The surface covered by this nanobody lay mostly on the strands of its target, a CENP-V/GFA domain-containing protein from Alphaproteobacteria. It combined a hydrophobic patch, charged side chains of both signs and a short loop.

Target sequence: MAEVINGGCHCGNITLHFNISGSFDELPIRACQCSFCRKHNVRATADPDGELQVHIKDKNKLSKYRFGLEITDFLVCKECGIYVAAVMEDPDNGMLLATCVVNALDIPDQNIKAPAAAHYEEETSIDRLQRRRKRWMRANFIE

Starting nanobody: DVQLQASGGGSVQAGGSLRLSCVASQNISRFYAMGWYRQVPGSQRERVALIFLGDERYAGSVEGRFTISRDNAKNSIYLQMNNLKPEDSAVYYCRASGREPYWGQGTQVTVSS

A model of the two together, with the target as the first chain:
Amino acid sequence: MAEVINGGCHCGNITLHFNISGSFDELPIRACQCSFCRKHNVRATADPDGELQVHIKDKNKLSKYRFGLEITDFLVCKECGIYVAAVMEDPDNGMLLATCVVNALDIPDQNIKAPAAAHYEEETSIDRLQRRRKRWMRANFIE
Amino acid sequence: DVQLQASGGGSVQAGGSLRLSCVASQNISRFYAMGWYRQVPGSQRERVALIFLGDERYAGSVEGRFTISRDNAKNSIYLQMNNLKPEDSAVYYCRASGREPYWGQGTQVTVSS
């Protein structure tokens, strides 16, 4: 029923546990075409019915990078440079929403289907929040 | 079942100061985010200050005047509000975020000109 896929940055400072309610094979994989995501060759996914658990060993080695509309924290390890996830707080209810960078997951490459290009540059902050409420997943930072 | 109790509100003249306190029923180190929100009747709650994974963040309207802090030994967070303005009048709520958000009961701040 549920599937758990592990991942994280290269040096081990950031660890991910991606809890999927169904199968990873069924999740859409998107390649966002914004300038940040293109530079990282990003492939991203989320399960709206799942959860992303994030553990950070040393919080001083975590970058919470922001740009553009400045509503999204892009989680990058300062030590090894790996971008692992993007998170956003829903301003109405305080829930943390996330998308997972598939490049950071411990999955054999042959099990990762080709991503679809995605263009979000024209979205307002409200449009972006509404899309993410539907498509992103709950995030939980654990100790 | 986390309970948050906010206190320290009151009436003050413009230019004055107040210190809000929020005490949690559980160890606050378990929350990755804790902060203060405020609400004027008829409006949505707005975030005022937040501690997120060690980073302090402030709304632009309060930056330089308000300071958020935490005391793990007392399971508390605080909001020091200096140079208060009438537009800071609102009900202030504290929040703690783990897997689910938890809200405290509000404390009224009223700033007279």
């Amino acid at each position: 029923m549920a599937e758990v896929i592990n991942g994280g940055c290269h040096c081990g400072n950031i660890t991910l546990h991606f809890n999927i309610s169904g199968s990873f094979d069924e999740l859409p994989i998107r390649a966002c075409q914004c300038s940040f995501c293109r530079k990282h060759n990003v492939r991203a996914t989320a399960d709206p019915d799942g959860e992303l658990q994030v553990h950070i060993k040393d919080k001083n080695k975590l970058s919470k990078y922001r740009f553009g509309l400045e509503i999204t924290d892009f989680l990058v390890c300062k030590e090894c440079g790996i971008y692992v996830a993007a998170v956003m707080e829903d301003p109405d209810n305080g829930m943390l929403l996330a998308t997972c960078v598939v490049n950071a997951l411990d999955i054999p490459d042959q099990n990762i289907k080709a991503p679809a290009a995605a263009h979000y540059e024209e979205e307002t902050s409200i449009d972006r929040l509404q899309r993410r409420r539907k498509r992103w997943m709950r995030a939980n930072f654990i100790e | 079942d986390v309970q948050l109790q906010a206190s320290g509100g009151g009436s003050v003249q413009a230019g004055g100061s107040l210190r809000l306190s929020c005490v949690a029923s559980q160890n606050i180190s378990r929350f990755y985010a804790m902060g203060w929100y405020r609400q004027v009747p008829g409006s949505q709650r707005e975030r005022v200050a937040l501690i997120f994974l060690g980073d302090e963040r402030y709304a632009g309207s309060v930056e330089g005047r308000f300071t958020i802090s935490r005391d793990n030994a007392k399971n508390s967070i605080y909001l020091q509000m200096n140079n208060l303005k009438p537009e800071d009048s609102a009900v202030y709520y504290c929040r703690a975020s783990g897997r689910e958000p938890y809200w405290g009961q509000g404390t009224q701040v009223t700033v007279s000109s």

Numbering runs sequentially along each chain, without an antibody scheme. At the start, the binder's Tyr32, Phe52 and Leu53 gathered around the target's Phe141. The binder's Tyr37, Arg47 and Arg95 converged on target Glu89, while its Asp55, Arg57, Arg99 and Glu100 paired with target Lys64, Asp73, Glu51 and Arg138, respectively. All the structures and effects we will follow were predicted by computation, not measured.

## Mutant 1: Phe52Arg

Phe52Arg, in CDR2, probably impaired binding severely. The phenylalanine had rested against the target's Lys64 and Phe141, and with arginine no reliable pose emerged. Trading a ring for a positive charge beside a lysine was a plausible cause. The starting design remained the template, the best design so far.

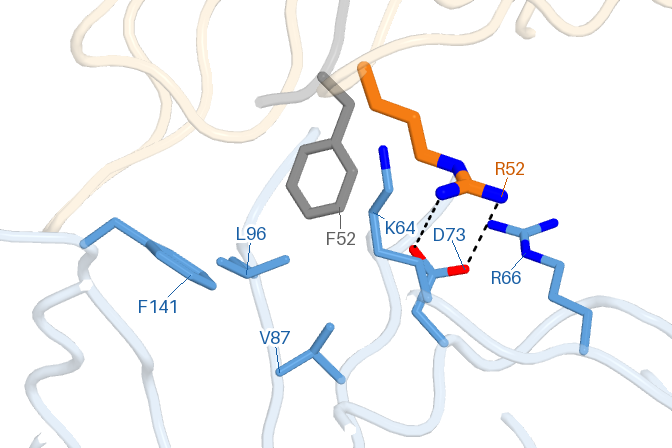
Phe52Arg is shown with the old side chain gray, the new one orange, and target residues including Lys64, Arg66 and Phe141 blue. Only one of the repeated predictions is pictured each time, with dashes for its possible hydrogen bonds; the discussion ignores those that don't recur across predictions.

## Mutant 2: Arg95Phe and Arg99Lys

Compared with the template, the binder carrying Arg95Phe and Arg99Lys in CDR3 showed a gain in predicted affinity. Phe95 still touched target Gly94, Lys99 only grazed target Asn140, and binder Pro101 settled against target Met95. Salt bridges to the target's Glu89, Glu51 and Arg138 disappeared. New packing, or less repulsion near Arg138, may have compensated, but neither mutation could be credited alone. This pair entered the template.

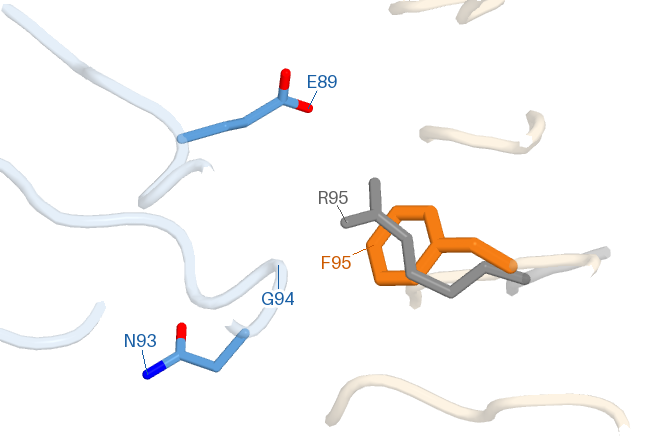
Arg95Phe is shown with target Glu89, Asn93 and Gly94.

## Mutant 3: Ser97Asn

Carrying Ser97Asn in CDR3, the binder was expected to attach more firmly. Serine had scarcely reached the target's Gly94, whereas asparagine hydrogen-bonded to its backbone. Glycine leaves its backbone accessible, and the longer amide side chain apparently spanned the gap. Asn97 was carried forward.

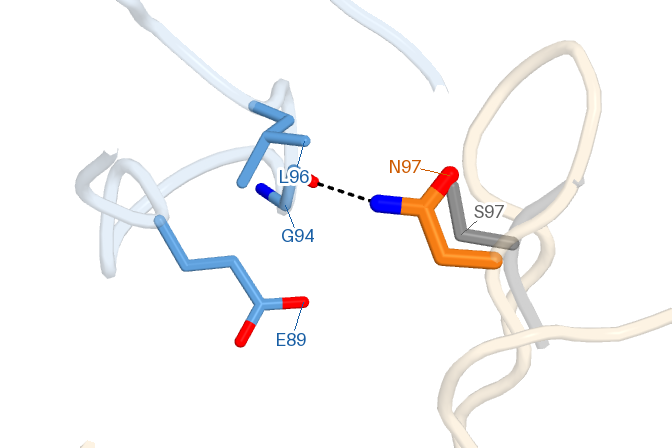
Ser97Asn is shown with target Glu89, Gly94 and Leu96.

## Mutant 4: Tyr32Phe and Lys99Arg

With Tyr32Phe and Lys99Arg, the modelled interaction was reinforced. In CDR1, the ring shed its hydroxyl and left target Asn140 but stayed on target Leu96 and Phe141. In CDR3, the restored arginine recovered its salt bridge with target Glu51. Either the less polar ring or the charge pair could have helped, and both mutations joined the template.

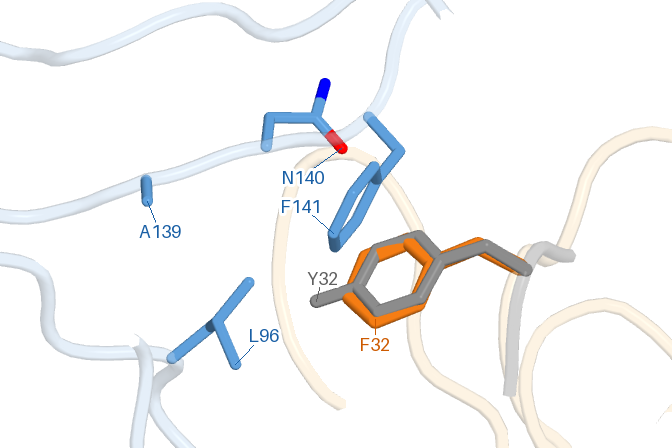
Tyr32Phe is shown with target Leu96, Asn140 and Phe141.

## Mutant 5: Asp55Gly and Asn97Thr

Asp55Gly with Asn97Thr probably weakened binding greatly, and the binder could not be placed with confidence. Glycine removed the charge that had paired with target Lys64, while threonine lacked the amide that had reached target Gly94. Either loss might have mattered, and the template stood.

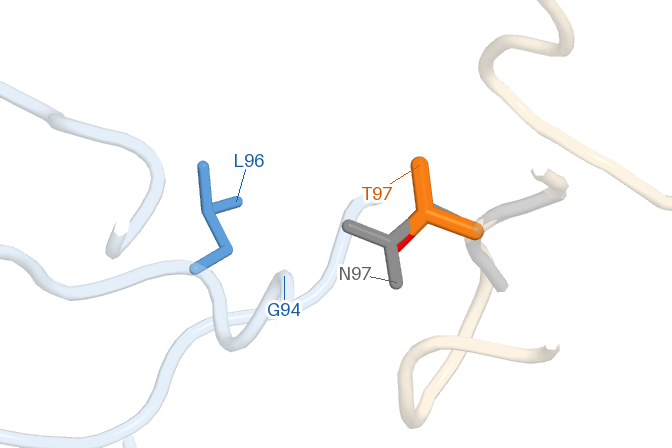
Asn97Thr, laid onto the earlier design's pose, is shown with target Gly94 and Leu96.

## Mutant 6: Leu53Ile

Relative to the template, the binder carrying Leu53Ile in CDR2 lost predicted affinity. Isoleucine kept the contacts with target Lys59 and Phe141 and added others with target Leu62 and Lys64, including a backbone hydrogen bond. Elsewhere, binder Phe95 slipped off target Glu89. The contacts did not readily explain the loss, and leucine stayed.

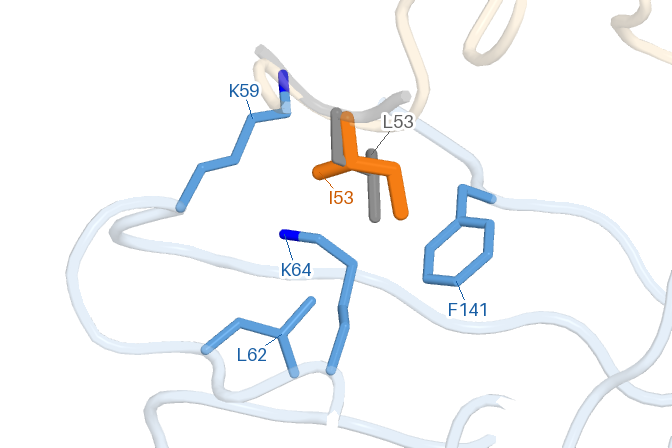
Leu53Ile is shown with target Lys59, Leu62, Lys64 and Phe141.

## Mutant 7: Pro101Lys

Carrying Pro101Lys in CDR3, the binder was predicted to hold far less firmly. Proline had nestled against the target's Gly94 and Met95. Lysine instead hydrogen-bonded to the backbone of target Asn93, while the binder's framework Trp103 lost its own bond there. Proline, whose compact ring may have braced this region, was retained.

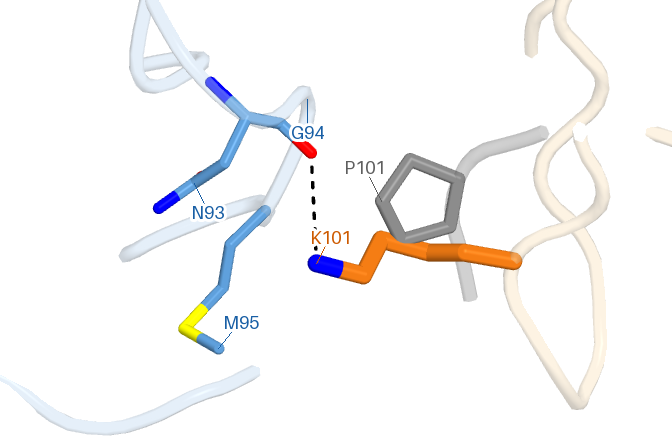
Pro101Lys is shown with target Asn93, Gly94 and Met95.

## Mutant 8: Phe52Tyr and Asp55Tyr

Phe52Tyr and Asp55Tyr together badly undermined the computed interaction. No dependable pose remained. The first added a hydroxyl to a ring lying against target Lys64, Asp73 and Phe141, and the second replaced Lys64's acidic partner with a bulky neutral group. Crowding or lost charge could have been responsible, and neither mutation was kept.

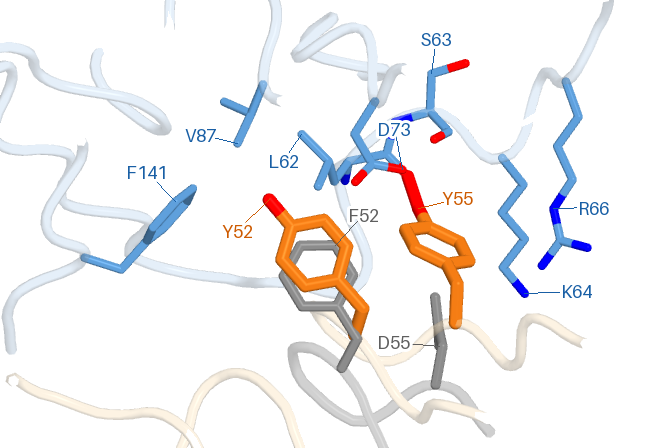
Phe52Tyr and Asp55Tyr are shown with target Lys64, Arg66, Asp73 and Phe141.

## Mutant 9: Leu53Thr and Pro101Gly

Leu53Thr with Pro101Gly probably did great harm to binding, and the pose became uncertain. Threonine brought polarity where leucine had met target Lys59 and Phe141, and glycine removed the ring that had lain on target Gly94 and Met95. Nonpolar packing may have suffered in both loops. The template was unchanged.

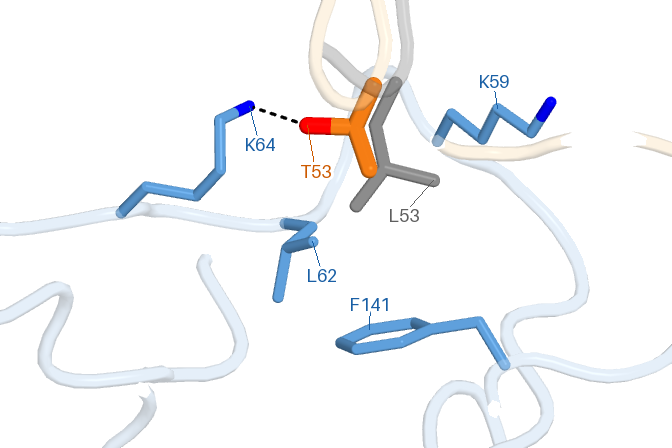
Leu53Thr is shown with target Lys59, Leu62, Lys64 and Phe141.

## Mutant 10: Gly98Pro and Arg99Leu

Against the template, the binder carrying Gly98Pro and Arg99Leu showed a large loss of predicted affinity. Proline, like glycine, merely brushed target Asn140, but leucine forfeited the salt bridge to target Glu51. Binder Trp103 also lost its bond to target Asn93. The missing charge or a stiffened CDR3 could have explained this, and both mutations were dropped.

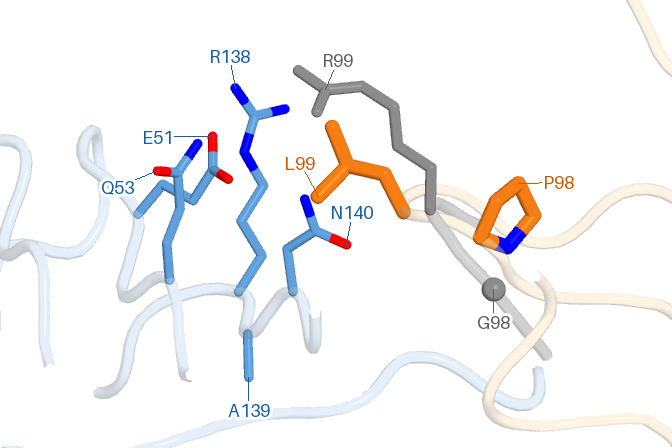
Gly98Pro and Arg99Leu are shown with target Glu51, Arg138 and Asn140.

## Mutant 11: Leu53Val and Phe95Val

With Leu53Val and Phe95Val, the binder was expected to attach less firmly. Val53 added contacts with target Leu62 and Lys64, much as isoleucine had. Val95, however, seemed too short to reach target Glu89 and Gly94, and binder Phe32 shifted off target Leu96. The cost could not be assigned to either mutation, and the template stayed.

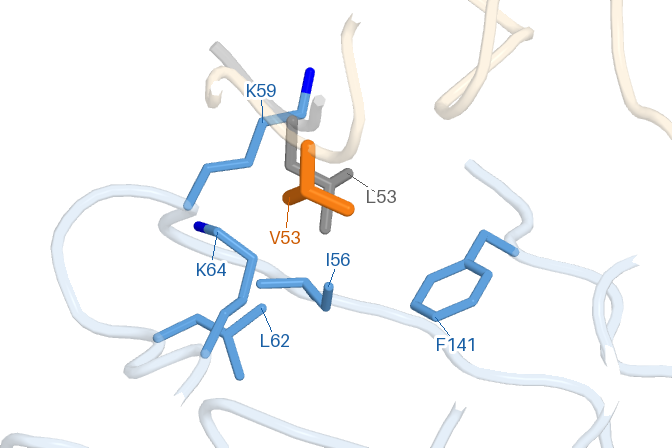
Leu53Val is shown with target Lys59, Leu62, Lys64 and Phe141.

## Mutant 12: Leu53Val and Arg57Asn

Owing to Leu53Val and Arg57Asn, both in CDR2, the modelled interaction was weakened. Valine stayed on target Lys59 and Phe141 and made a backbone hydrogen bond to target Lys64. Asparagine removed a like charge near target Arg66, but also the salt bridge with target Asp73. That may have been a poor trade, although valine could have contributed too. Neither was adopted.

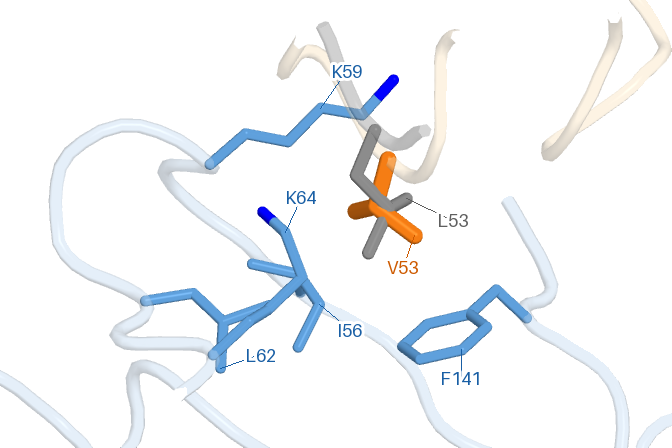
Leu53Val is shown with target Ile56, Lys59, Lys64 and Phe141.

## Mutant 13: Arg57Asn and Pro101Thr

Arg57Asn with Pro101Thr probably impaired binding severely, leaving no trustworthy pose to inspect. The pair removed both the charged partner of target Asp73 and the proline that had fitted against target Gly94 and Met95, presumably loosening separate parts of the interface at once. The template was retained.

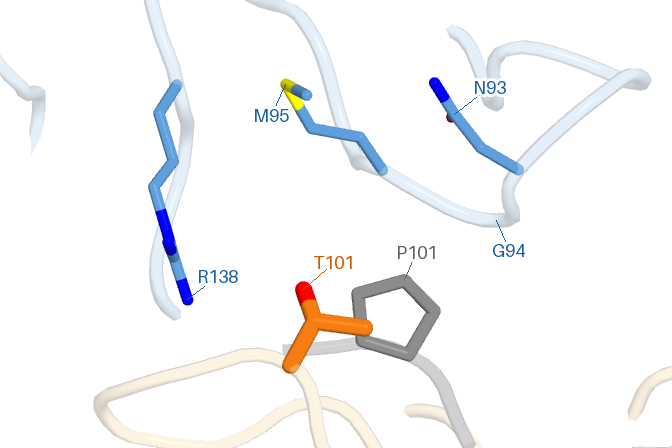
Pro101Thr is shown with target Asn93, Gly94, Met95 and Arg138.

## Mutant 14: Phe32Leu

Compared with the template, the binder carrying Phe32Leu showed a steep fall in predicted affinity. Leucine still reached target Phe141 but no longer target Leu96, and new bonds from binder Tyr37 to the target's loop did not compensate. A broad, flat ring seemed better suited to this patch, so Phe32 remained.

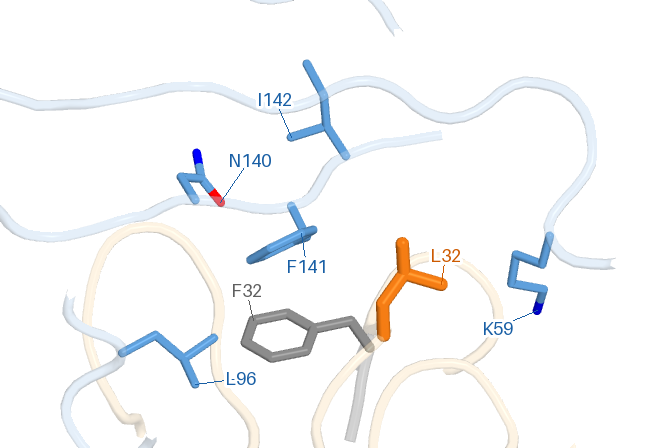
Phe32Leu is shown with target Leu96, Asn140 and Phe141.

## Mutant 15: Phe52Trp

Carrying Phe52Trp, the binder was predicted to grip less firmly. The larger ring preserved the contacts with target Lys64, Asp73 and Phe141 and extended to target Val87. Those contacts did not account for the decline, though extra bulk may have strained the fit. Phenylalanine was kept.

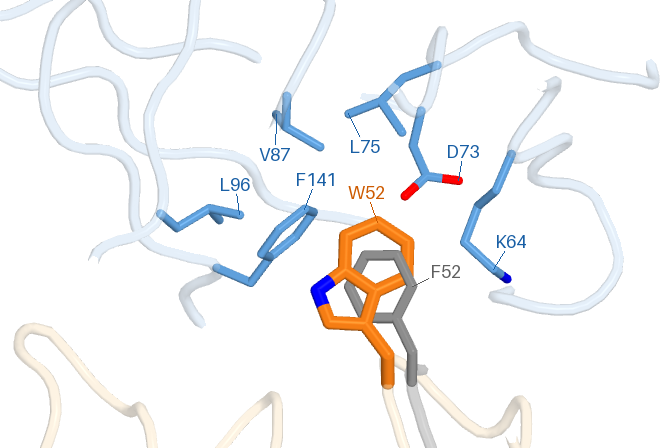
Phe52Trp is shown with target Lys64, Asp73, Val87 and Phe141.

## Mutant 16: Phe32Ile and Pro101Tyr

With Phe32Ile and Pro101Tyr, the computed interaction was greatly undermined. Isoleucine still touched target Leu96 and Phe141. Tyrosine kept target Met95 and hydrogen-bonded to Leu96's backbone, but left target Gly94, and binder Trp103 again lost its bond to target Asn93. Losing either the aromatic face at 32 or the rigid proline could have been costly, and the pair was discarded.

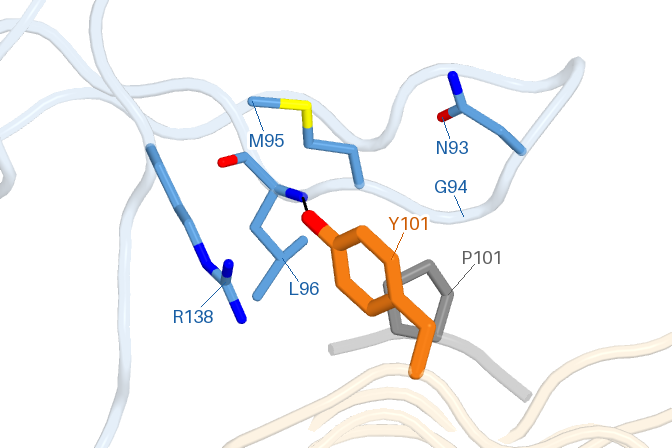
Pro101Tyr is shown with target Asn93, Gly94, Met95 and Leu96.

## What the predictions favored

The best design overall was mutant 4, predicted to bind far better than the start, with moderate confidence in its interface. It carried Tyr32Phe, Arg95Phe and Ser97Asn, with position 99 returned to arginine.

Final nanobody: DVQLQASGGGSVQAGGSLRLSCVASQNISRFFAMGWYRQVPGSQRERVALIFLGDERYAGSVEGRFTISRDNAKNSIYLQMNNLKPEDSAVYYCFANGREPYWGQGTQVTVSS

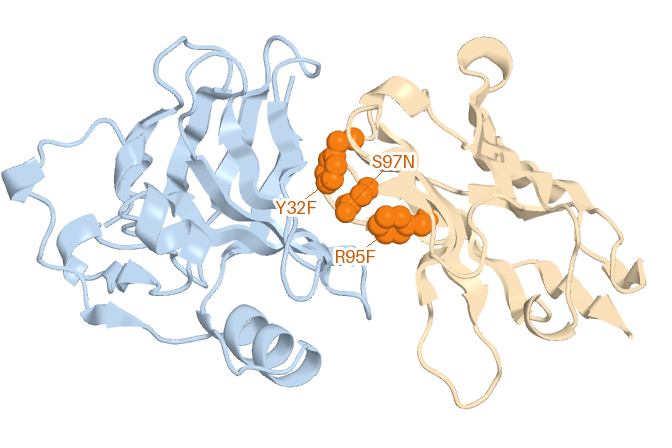
The final complex is shown with the target pale blue, the binder pale orange, and the Tyr32Phe, Arg95Phe and Ser97Asn side chains as orange spheres.

So what did this target want? Around its Phe141, the predictions favored a closely fitted hydrophobic cluster: phenylalanine at binder positions 32 and 52, and leucine at 53. Along the target's Asn93 to Met95, they favored the binder's Phe95 and Pro101 for packing, with Asn97 and Trp103 bonding to the target backbone. Asn97 was the only gain isolated in a single mutant.

The favored design also paired binder Arg47, Asp55, Arg57 and Arg99 with target Glu89, Lys64, Asp73 and Glu51, respectively, though none of these bridges was tested alone. The predictions argued against aliphatic residues at binder position 32, positive charge or extra bulk at 52, beta-branching at 53, and replacing Pro101. Several mutants gained contacts yet fared worse, so a new contact was best judged by how the whole interface responded.